The starting design was a 77-residue minibinder that laid a helix and an edge strand against its target, a bacterial HTH LysR-type domain-containing protein. All structures and binding outcomes described here were computed, not measured.

Target sequence: MDWLKLPPLNGLRAFSVVAETGSYTLAAQKLNVTHAAVSQQVRRLEEHLGVALAVRSGRGIELTAEGASLARDLDIGFATIGRGVERLTEIVENRPVQVTMSPAFAVEWLLPRMAEFQHEYPDITLMLNPTAEVVELKPGGIDVAIRYRDKRRPVAGVQPLLLSDMVVIGAPELVAGRDLSNPASLMDLPWLQELGTNEASEWFTFHGVIPDRRLTVHHMPGNLIMDAVRRGDGITYTSRAFFREEIEQGRMIELFSEKLFGIYFVETRAGAQRPAVKAFLKWLRAQAETVTV

Starting binder: MKRIKGLDELKQLILSTSLEVWIHIKAEPLPDGSKIQFVDVNLYDPNSPSDIPLESYEFVYLIRDAKYAEAWMRKLN

Here is the predicted structure of the unmutated complex.
């Protein structure tokens, strides 16, 4: 292909639509431009090619032999281009919505609601990545991250999805028979804490307690903490919502609570979100509005 | 696997593994116009770039009645 000899593509497009519709007015409407703009583009194309492509015939237009030949080739060419673009757009639009969140949020809040999402949006495929790691929102990857921040850490420029009461909890066999009414007394118990966090120290500091060498902290992957605390391996700081039934039934003991200290928020890549992501976000926010923390 | 506790087994799998977890949730049409929800769970070596999972599971909901969700999880060979 000799790209230097090719006329401007906007002129070729304008002529192709004029030929298809038989009307400069209809072509202008389809292209969302003025009649004058379409006419100018076609005239410039004719000047570039050195031939007439369309002539006036009564109130309409008639293609010249050269115009009819070019229109046929452009129809095939632009249809091929259009199918290529449409296939790419369909691939991007129809790929699964990829969501990352903490394991605890996934199992205790999101997964129980997934049947309802799929009932409302049956054509949207989800891919969930429950992980303790903070996953980067790269193009072609994660579309939505559901993040958690404790109120003790500043949260700037984000709209909360869900506020949650946070609790320090332990199994009855670990905590029964102890006087744990004073925050400092919790240093006598092992703490379970996610790798790479300082939740125990931050909790004590907030309560005016300086941690000392009595404090034993077991660091583990965040997904393993939920079962470890149930086994009585230690106490942990977590959302009340994740253990509400167990606390009510006395199977887990709430030692302290911090009202609305858990802040869950949504992050997405900058820019417009594709329809499937918008639908998921709309559903997600509606679900969060029906929840009492 | 108990039918009513299929979700509980998925929760336990997510909470007990050190592998990287990906959960694919999609619906498929049935001949009568109803849909069935498939949940595919794939566990990957977090230290490998391979897209071949070390373990795979599936379980199924009937979407027609989301409140009457019957799910079975089975390990795929």
């Amino acid at each position: 292909m000799d790209w230097l000899k090719l006329p401007p593509l906007n002129g070729l497009r304008a002529f192709s639509v004029v030929a298809e519709t038989g009307s400069y007015t209809l072509a202008a409407q389809k292209l969302n431009v003025t009649h004058a703009a379409v006419s100018q583009q076609v005239r410039r194309l004719e000047e570039h090619l050195g031939v007439a492509l369309a002539v006036r015939s009564g109130r309409g237009i008639e293609l010249t032999a050269e115009g009819a030949s070019l229109a046929r080739d452009l129809d095939i060419g632009f249809a091929t281009i259009g199918r290529g673009v449409e296939r790419l757009t369909e691939i991007v639009e129809n790929r699964p919505v990829q969501v990352t969140m903490s394991p605890a949020f996934a199992v205790e809040w999101l997964l129980p609601r997934m049947a309802e999402f799929q009932h409302e949006y049956p054509d949207i495929t989800l891919m969930l990545n429950p992980t303790a790691e903070v996953v980067e929102l790269k193009p072609g990857g994660i579309d939505v991250a559901i993040r958690y921040r404790d109120k003790r850490r500043p949260v700037a420029g984000v709209q909360p999805l869900l506020l949650s009461d946070m609790v320090v909890i332990g199994a009855p066999e670990l905590v029964a028979g102890r006087d744990l009414s004073n925050p400092a007394s919790l240093m006598d118990l092992p703490w379970l804490q996610e790798l790479g966090t300082n939740e125990a120290s931050e909790w004590f500091t907030f309560h005016g307690v300086i941690p000392d060498r009595r404090l034993t902290v077991h660091h583990m992957p965040g997904n393993l903490i939920m079962d470890a605390v149930r086994r009585g391996d230690g106490i942990t700081y977590t959302s009340r919502a994740f253990f509400r039934e167990e606390i009510e039934q006395g199977r887990m003991i709430e030692l302290f609570s911090e009202k609305l200290f858990g802040i869950y928020f949504v992050e997405t890549r900058a820019g417009a979100q594709r329809p499937a992501v918008k639908a998921f976000l709309k559903w997600l926010r509606a679900q969060a509005e029906t929840v009492t923390v | 696997m108990k039918r009513i506790k299929g979700l509980d087994e998925l929760k336990q799998l997510i909470l007990s593994t050190s592998l990287e977890v990906w959960i694919h949730i999609k619906a498929e049409p049935l001949p009568d116009g109803s849909k069935i929800q498939f949940v595919d769970v794939n566990l990957y070596d977090p230290n490998s770039p391979s897209d071949i999972p070390l373990e795979s599971y599936e379980f199924v909901y009937l979407i027609r009645d989301a409140k009457y969700a019957e799910a079975w999880m089975r390990k795929l060979n």

The binder's first strand paired with a target strand, through backbone hydrogen bonds from Ile23 and Ile25 to target Leu128 and Leu126. Its first helix covered a largely nonpolar surface that included target Val107, Leu111, Pro112 and Met226. This design was the first incumbent, the best so far, on which mutations were made and judged.

## Step 1: Ile25Thr

Binder Ile25, in the first strand, rested against target Met114, Gln118 and Leu128. With threonine there, predicted affinity was essentially unchanged, and the incumbent stayed. Thr25 gave up target Leu128 but kept the strand pairing and added a hydrogen bond to the backbone of target Leu126, which may have offset the lost packing.

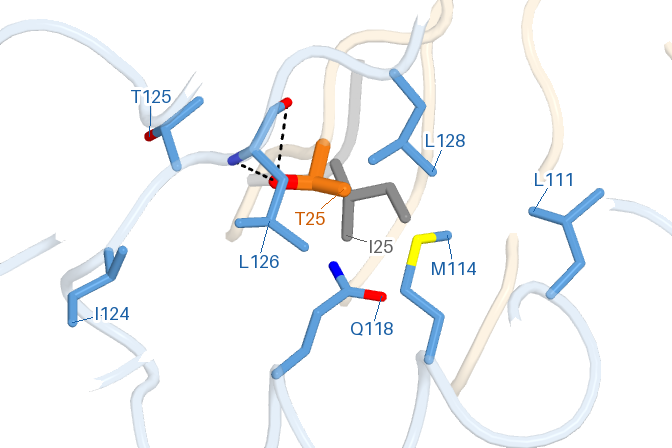
Ile25Thr near target Met114, Gln118, Leu126 and Leu128, with the old side chain gray, the new one orange and target residues blue. In every panel, a dashed line is a polar contact in that particular model; the text counts only contacts that most of the models share.

## Step 2: Leu15Ala

On the binder's first helix, Leu15 touched target Val107 and Met226. The alanine variant performed about as well in silico and was not adopted. Ala15 lay against target Pro221 and Leu224 instead, while binder Leu10 and Ile14 lost contacts, suggesting that the helix had settled into a different position.

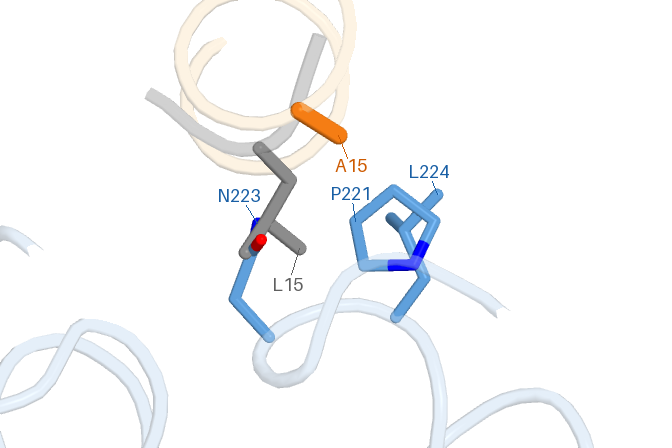
Leu15Ala near target Pro221, Asn223 and Leu224, with the old binder laid onto the new pose.

## Step 3: Leu7His/Lys11Arg/Leu15Asp

Along the same helix, Leu7 contacted target Pro112, Lys11 target Val107, and Leu15 target Val107 and Met226. Predicted affinity fell, and the mutations were dropped. Arg11 formed a salt bridge with target Glu108 but also approached the target's like-charged Arg230, and Asp15 only grazed the surface. Repulsion or lost nonpolar packing could have been responsible, but the effects could not be separated.

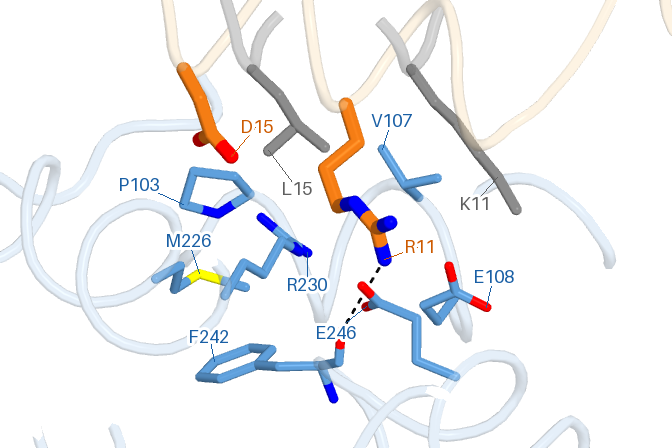
Leu15Asp and Lys11Arg with target Val107, Glu108, Met226 and Arg230.

## Step 4: Ile36Leu

Ile36, in the binder's second strand, had no lasting contact with the target. The leucine variant outperformed the starting design in silico and became the incumbent. Leu36 stayed off the target too, so the contacts did not explain the gain; better packing within the binder was one possibility.

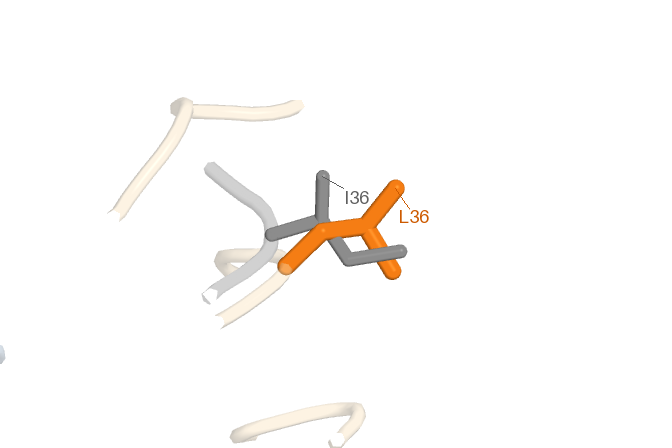
Ile36Leu, with no target residue close enough to be drawn.

## Step 5: His24Leu

Binder His24 sat between the strand-pairing residues and leaned on target Met127. The leucine variant was expected to be a far weaker binder and was discarded. It could not be placed reliably on the target, which left the cause uncertain. Histidine's flat, polar ring may have supported this strand in a way leucine could not.

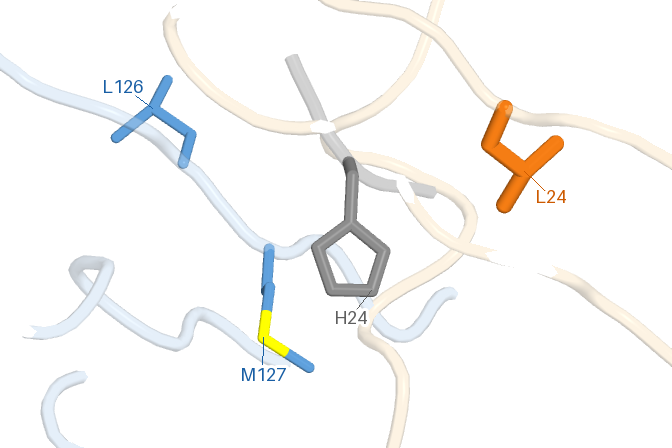
His24Leu beside target Leu126 and Met127, with the variant laid onto the earlier design's pose.

## Step 6: Ser16Leu/Lys35Ser/Gln37His

Ser16 in the binder's helix only brushed target Asn223 and Leu224. In its second strand, Lys35 skimmed target Gln118, His119 and Pro122, and Gln37 lay against Gln118. The combination underperformed in silico and was set aside. His37 gained a hydrogen bond to target Gln118, Leu16 remained peripheral, and Ser35 made no stable contact. No single mutation could be blamed, but the added bond was evidently not enough.

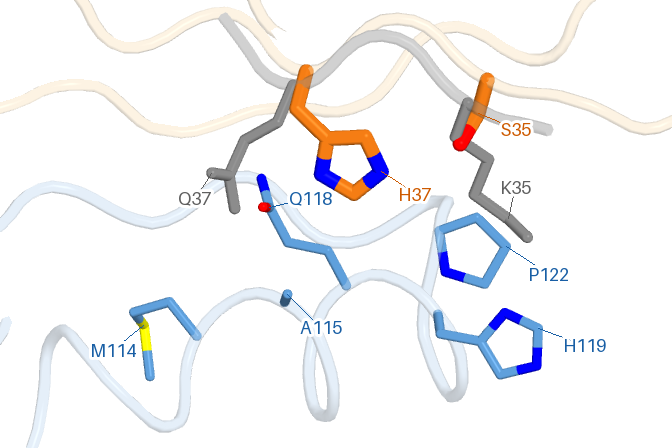
Gln37His and Lys35Ser near target Gln118, His119 and Pro122.

## Step 7: Val21Asn

Early in the binder's first strand, Val21 touched target Pro130 and made a backbone hydrogen bond to target Asn129. Predicted affinity fell sharply with asparagine, and the incumbent stood. No dependable binding arrangement emerged. Asparagine is polar and favors strands less than valine does, so it may have disturbed both packing and pairing.

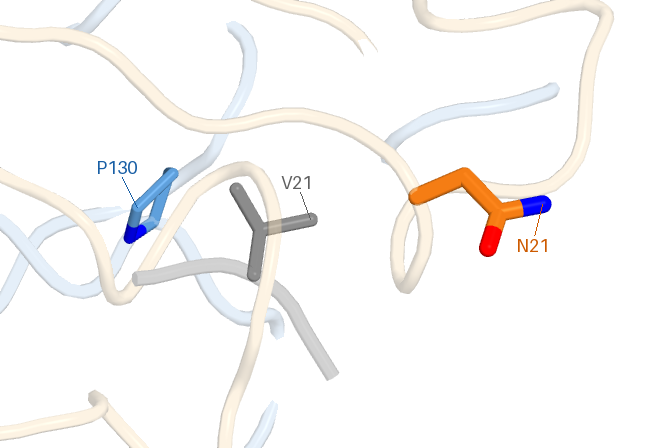
Val21Asn beside target Pro130, with the variant laid onto the earlier design's pose.

## Step 8: Leu15His

In the incumbent, binder Leu15 nestled among target Val107, Asn223 and Met226. The histidine variant underperformed by a wide margin in silico and was rejected. His15 still reached target Val107 and Met226, along with Pro103. The likely problem was chemical, since burying a polar ring against nonpolar groups costs it hydrogen bonds to water.

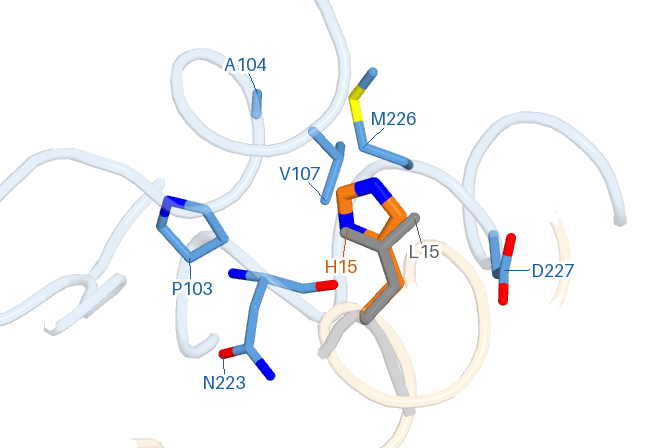
Leu15His among target Pro103, Val107, Asn223 and Met226.

## Step 9: Lys67Tyr

Lys67, in the binder's fourth strand, made only glancing contact with target Ala115. Tyrosine was expected to give a weaker binder, so lysine stayed. Tyr67 had no persistent partner on the target, and so small a change in contacts offered no clear explanation.

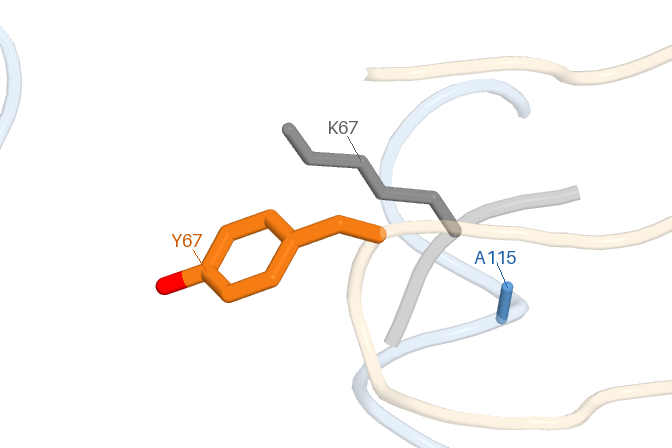
Lys67Tyr near target Ala115.

## Step 10: Leu15Ala

Alanine again replaced binder Leu15, the neighbor of target Val107, Asn223 and Met226, now with Leu36 present. This time predicted affinity fell, and leucine was retained. Ala15 again moved to target Pro221 and Leu224, while binder Leu7, Leu10 and Ile14 lost their respective holds on target Pro112, Leu111 and Val107. Leucine probably helped seat the helix, although the cost of removing it depended on the background.

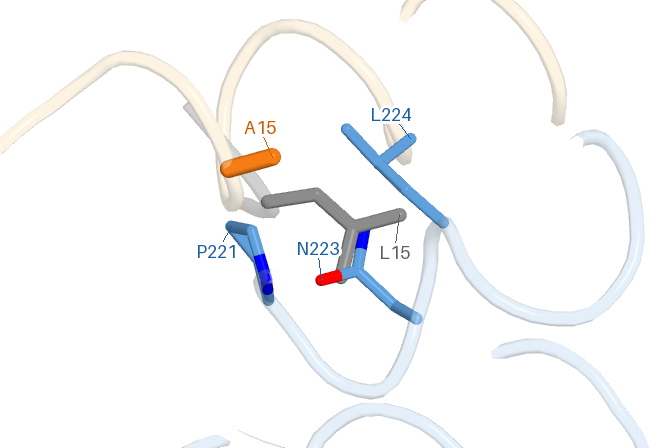
Leu15Ala with target Pro221, Asn223 and Leu224, the old binder superimposed on the new pose.

## Step 11: Ile23Phe

Binder Ile23 paired its backbone with target Leu128 and fitted its side chain against that residue and target Pro130. The phenylalanine variant was expected to be a much weaker binder and was not kept. Phe23 preserved those interactions, but binder Leu7, Leu10 and Ile14 each lost packing. The bulky ring may have displaced the neighboring helix.

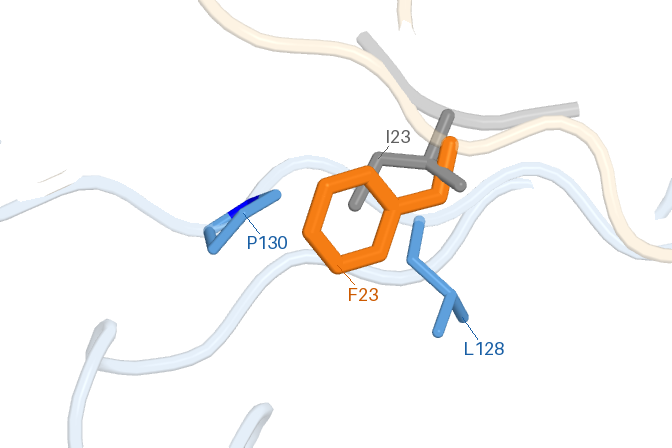
Ile23Phe against target Leu128 and Pro130.

## Step 12: Ile25Arg

Arginine replaced binder Ile25, which lay among target Met114, Gln118 and Leu128. Predicted affinity dropped steeply, leaving the incumbent in place. Arg25 kept the strand pairing and bonded to the backbone of target Ile124, but lost Met114 and Leu128. Given that threonine had been tolerated, length and charge seemed likelier causes than polarity alone.

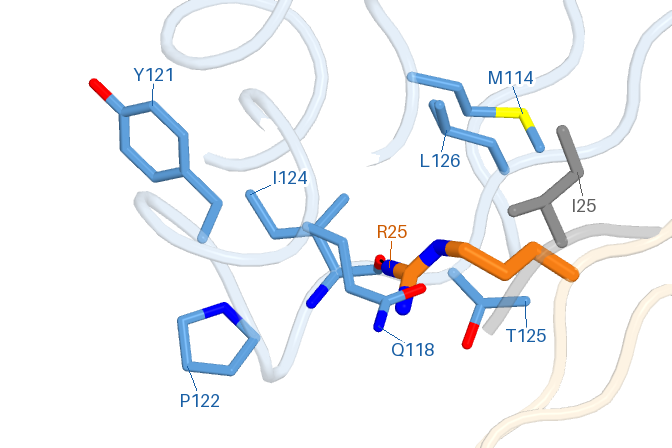
Ile25Arg near target Met114, Gln118, Ile124 and Leu126.

## Step 13: Ile14Trp/His24Trp/Ala66His

In the binder, helix residue Ile14 touched target Pro103, Val107 and Pro130, strand residue His24 target Met127, and loop residue Ala66 target Glu116. The triple mutant underperformed in silico and went no further. Trp14 shifted to target Ala106, Val107 and Leu111, Trp24 added target Pro96, and His66 hydrogen-bonded to target Glu116 and His119. Binder Leu7 left target Pro112, hinting that the combined bulk had unsettled the helix.

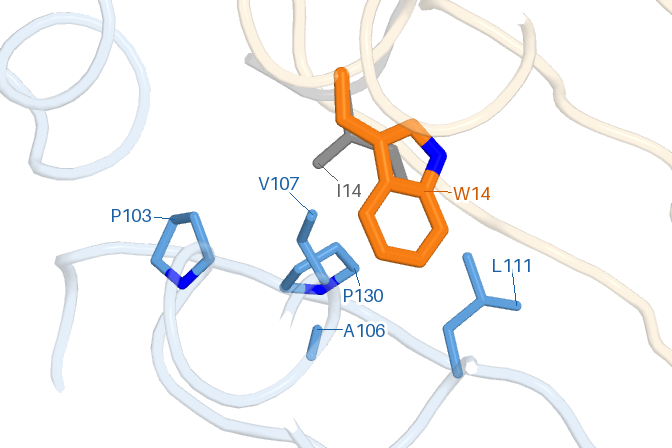
Ile14Trp among target Pro103, Ala106, Val107, Leu111 and Pro130.

## Step 14: Lys11Thr

Lys11 extended from the binder's helix across target Val107. With threonine, predicted affinity fell, and the incumbent held. Thr11 still touched Val107, so the contacts gave no obvious reason. Threonine's shorter reach or its low preference for helices may have mattered.

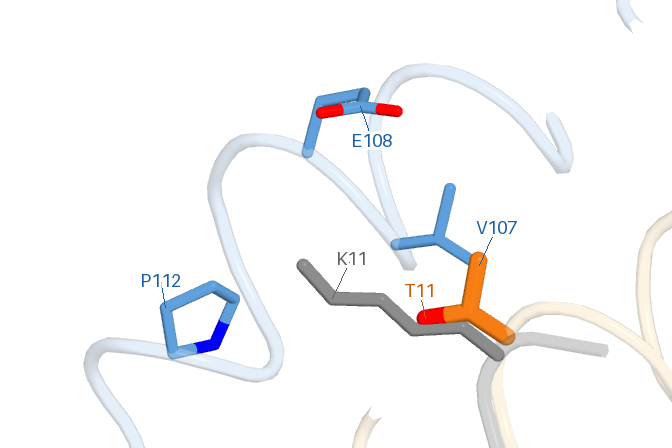
Lys11Thr near target Val107, Glu108 and Pro112.

## Step 15: Lys11Phe

Phenylalanine next took the place of binder Lys11 over target Val107. This variant was expected to be a stronger binder and became the incumbent. Phe11 spanned target Val107, Leu111 and Pro112, although binder Leu7 lost its contact with Pro112. Binder Tyr68 also gained a hydrogen bond to the backbone of target Ala115. Broader coverage of the nonpolar patch plausibly accounted for the gain.

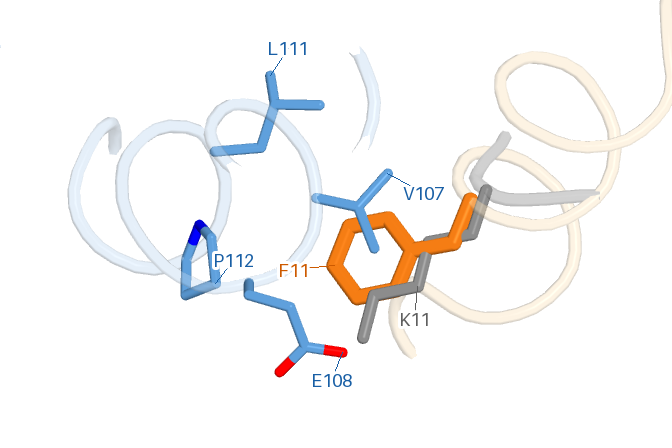
Lys11Phe with target Val107, Glu108, Leu111 and Pro112.

## Step 16: Ile23Leu

Binder Ile23, paired with target Leu128 and resting on target Pro130, was changed to its isomer leucine. Predicted affinity held about level, and isoleucine stayed. Leu23 kept both interactions and reached target Leu111, while binder Leu10 lost Leu111 and binder Ile25 lost target Met114. Gains and losses apparently balanced.

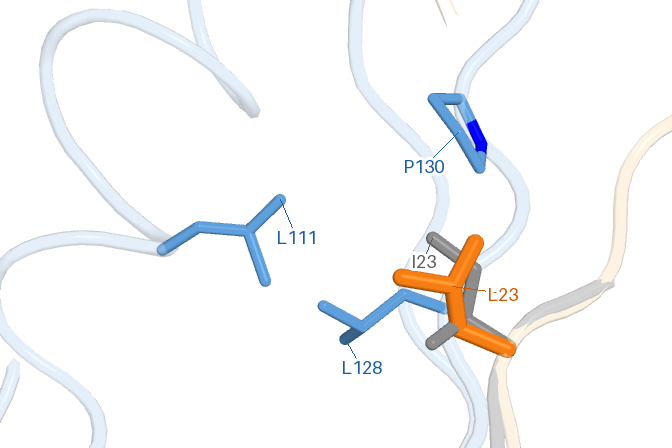
Ile23Leu near target Leu111, Leu128 and Pro130.

## Step 17: Phe11Lys/Ser18Thr/Leu76Val

Binder Phe11 covered target Val107, Leu111 and Pro112. The binder's loop residue Ser18 grazed target Asn223, and its fourth-strand Leu76 had no regular target partner. Predicted affinity rose, and all three mutations were carried forward. The restored Lys11 touched Val107 and formed a salt bridge with target Glu108, while binder Leu7 and Leu15 picked up target Pro112 and Met226, respectively. Thr18 only skimmed target Leu224, and Val76 stayed off the interface. Because phenylalanine had beaten lysine as a single change, the accompanying mutations probably helped indirectly, though neither was tested alone.

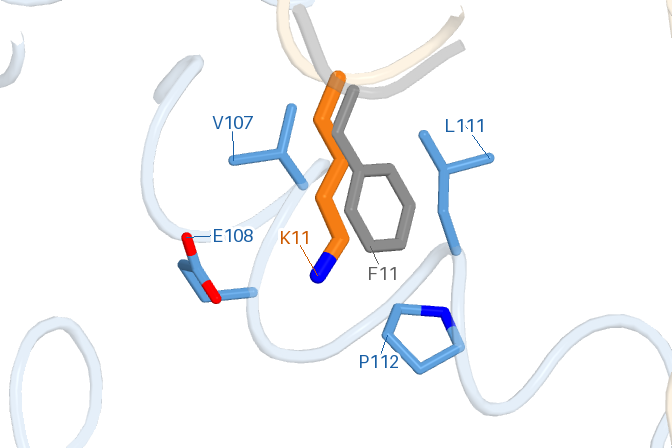
Phe11Lys with target Val107, Glu108, Leu111 and Pro112.

## The best design and what the target favored

The design from step 17 was the best overall: MKRIKGLDELKQLILSTTLEVWIHIKAEPLPDGSKLQFVDVNLYDPNSPSDIPLESYEFVYLIRDAKYAEAWMRKVN

It differed from the start by Ser18Thr/Ile36Leu/Leu76Val and was expected to be a far stronger binder, with a confidently modelled interface. None of these side chains made substantial target contact, so they may have acted through the binder's own fold.

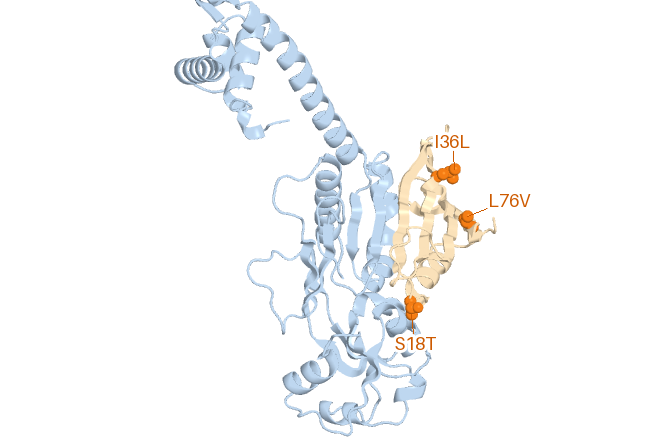
The final complex, with the target pale blue, the binder pale orange and the Ser18Thr/Ile36Leu/Leu76Val side chains as orange spheres.

The predictions favored a binder strand paired with target Leu126 and Leu128, carrying compact side chains at positions 21, 23 and 25. Valine suited 21, isoleucine or leucine 23, and isoleucine or threonine 25. Between them, the rings of binder Trp22 and His24 lay against target Met127.

They also favored a helix seated on the nonpolar surface around target Val107, using binder Leu7, Leu10, Ile14 and Leu15. Position 11 did best with reach, either phenylalanine covering that surface or lysine able to meet target Glu108. Farther along, binder Gln37 and Tyr68 supplied hydrogen bonds to the target helix bearing Ala115 and Gln118.

The changes most strongly disfavored in silico were histidine at binder position 15, asparagine at 21, phenylalanine at 23, leucine at 24 and arginine at 25. Extra hydrogen bonds did not rescue variants such as Ile25Arg, and the predictions generally favored keeping the nonpolar fit of helix and strand intact while making conservative changes around it.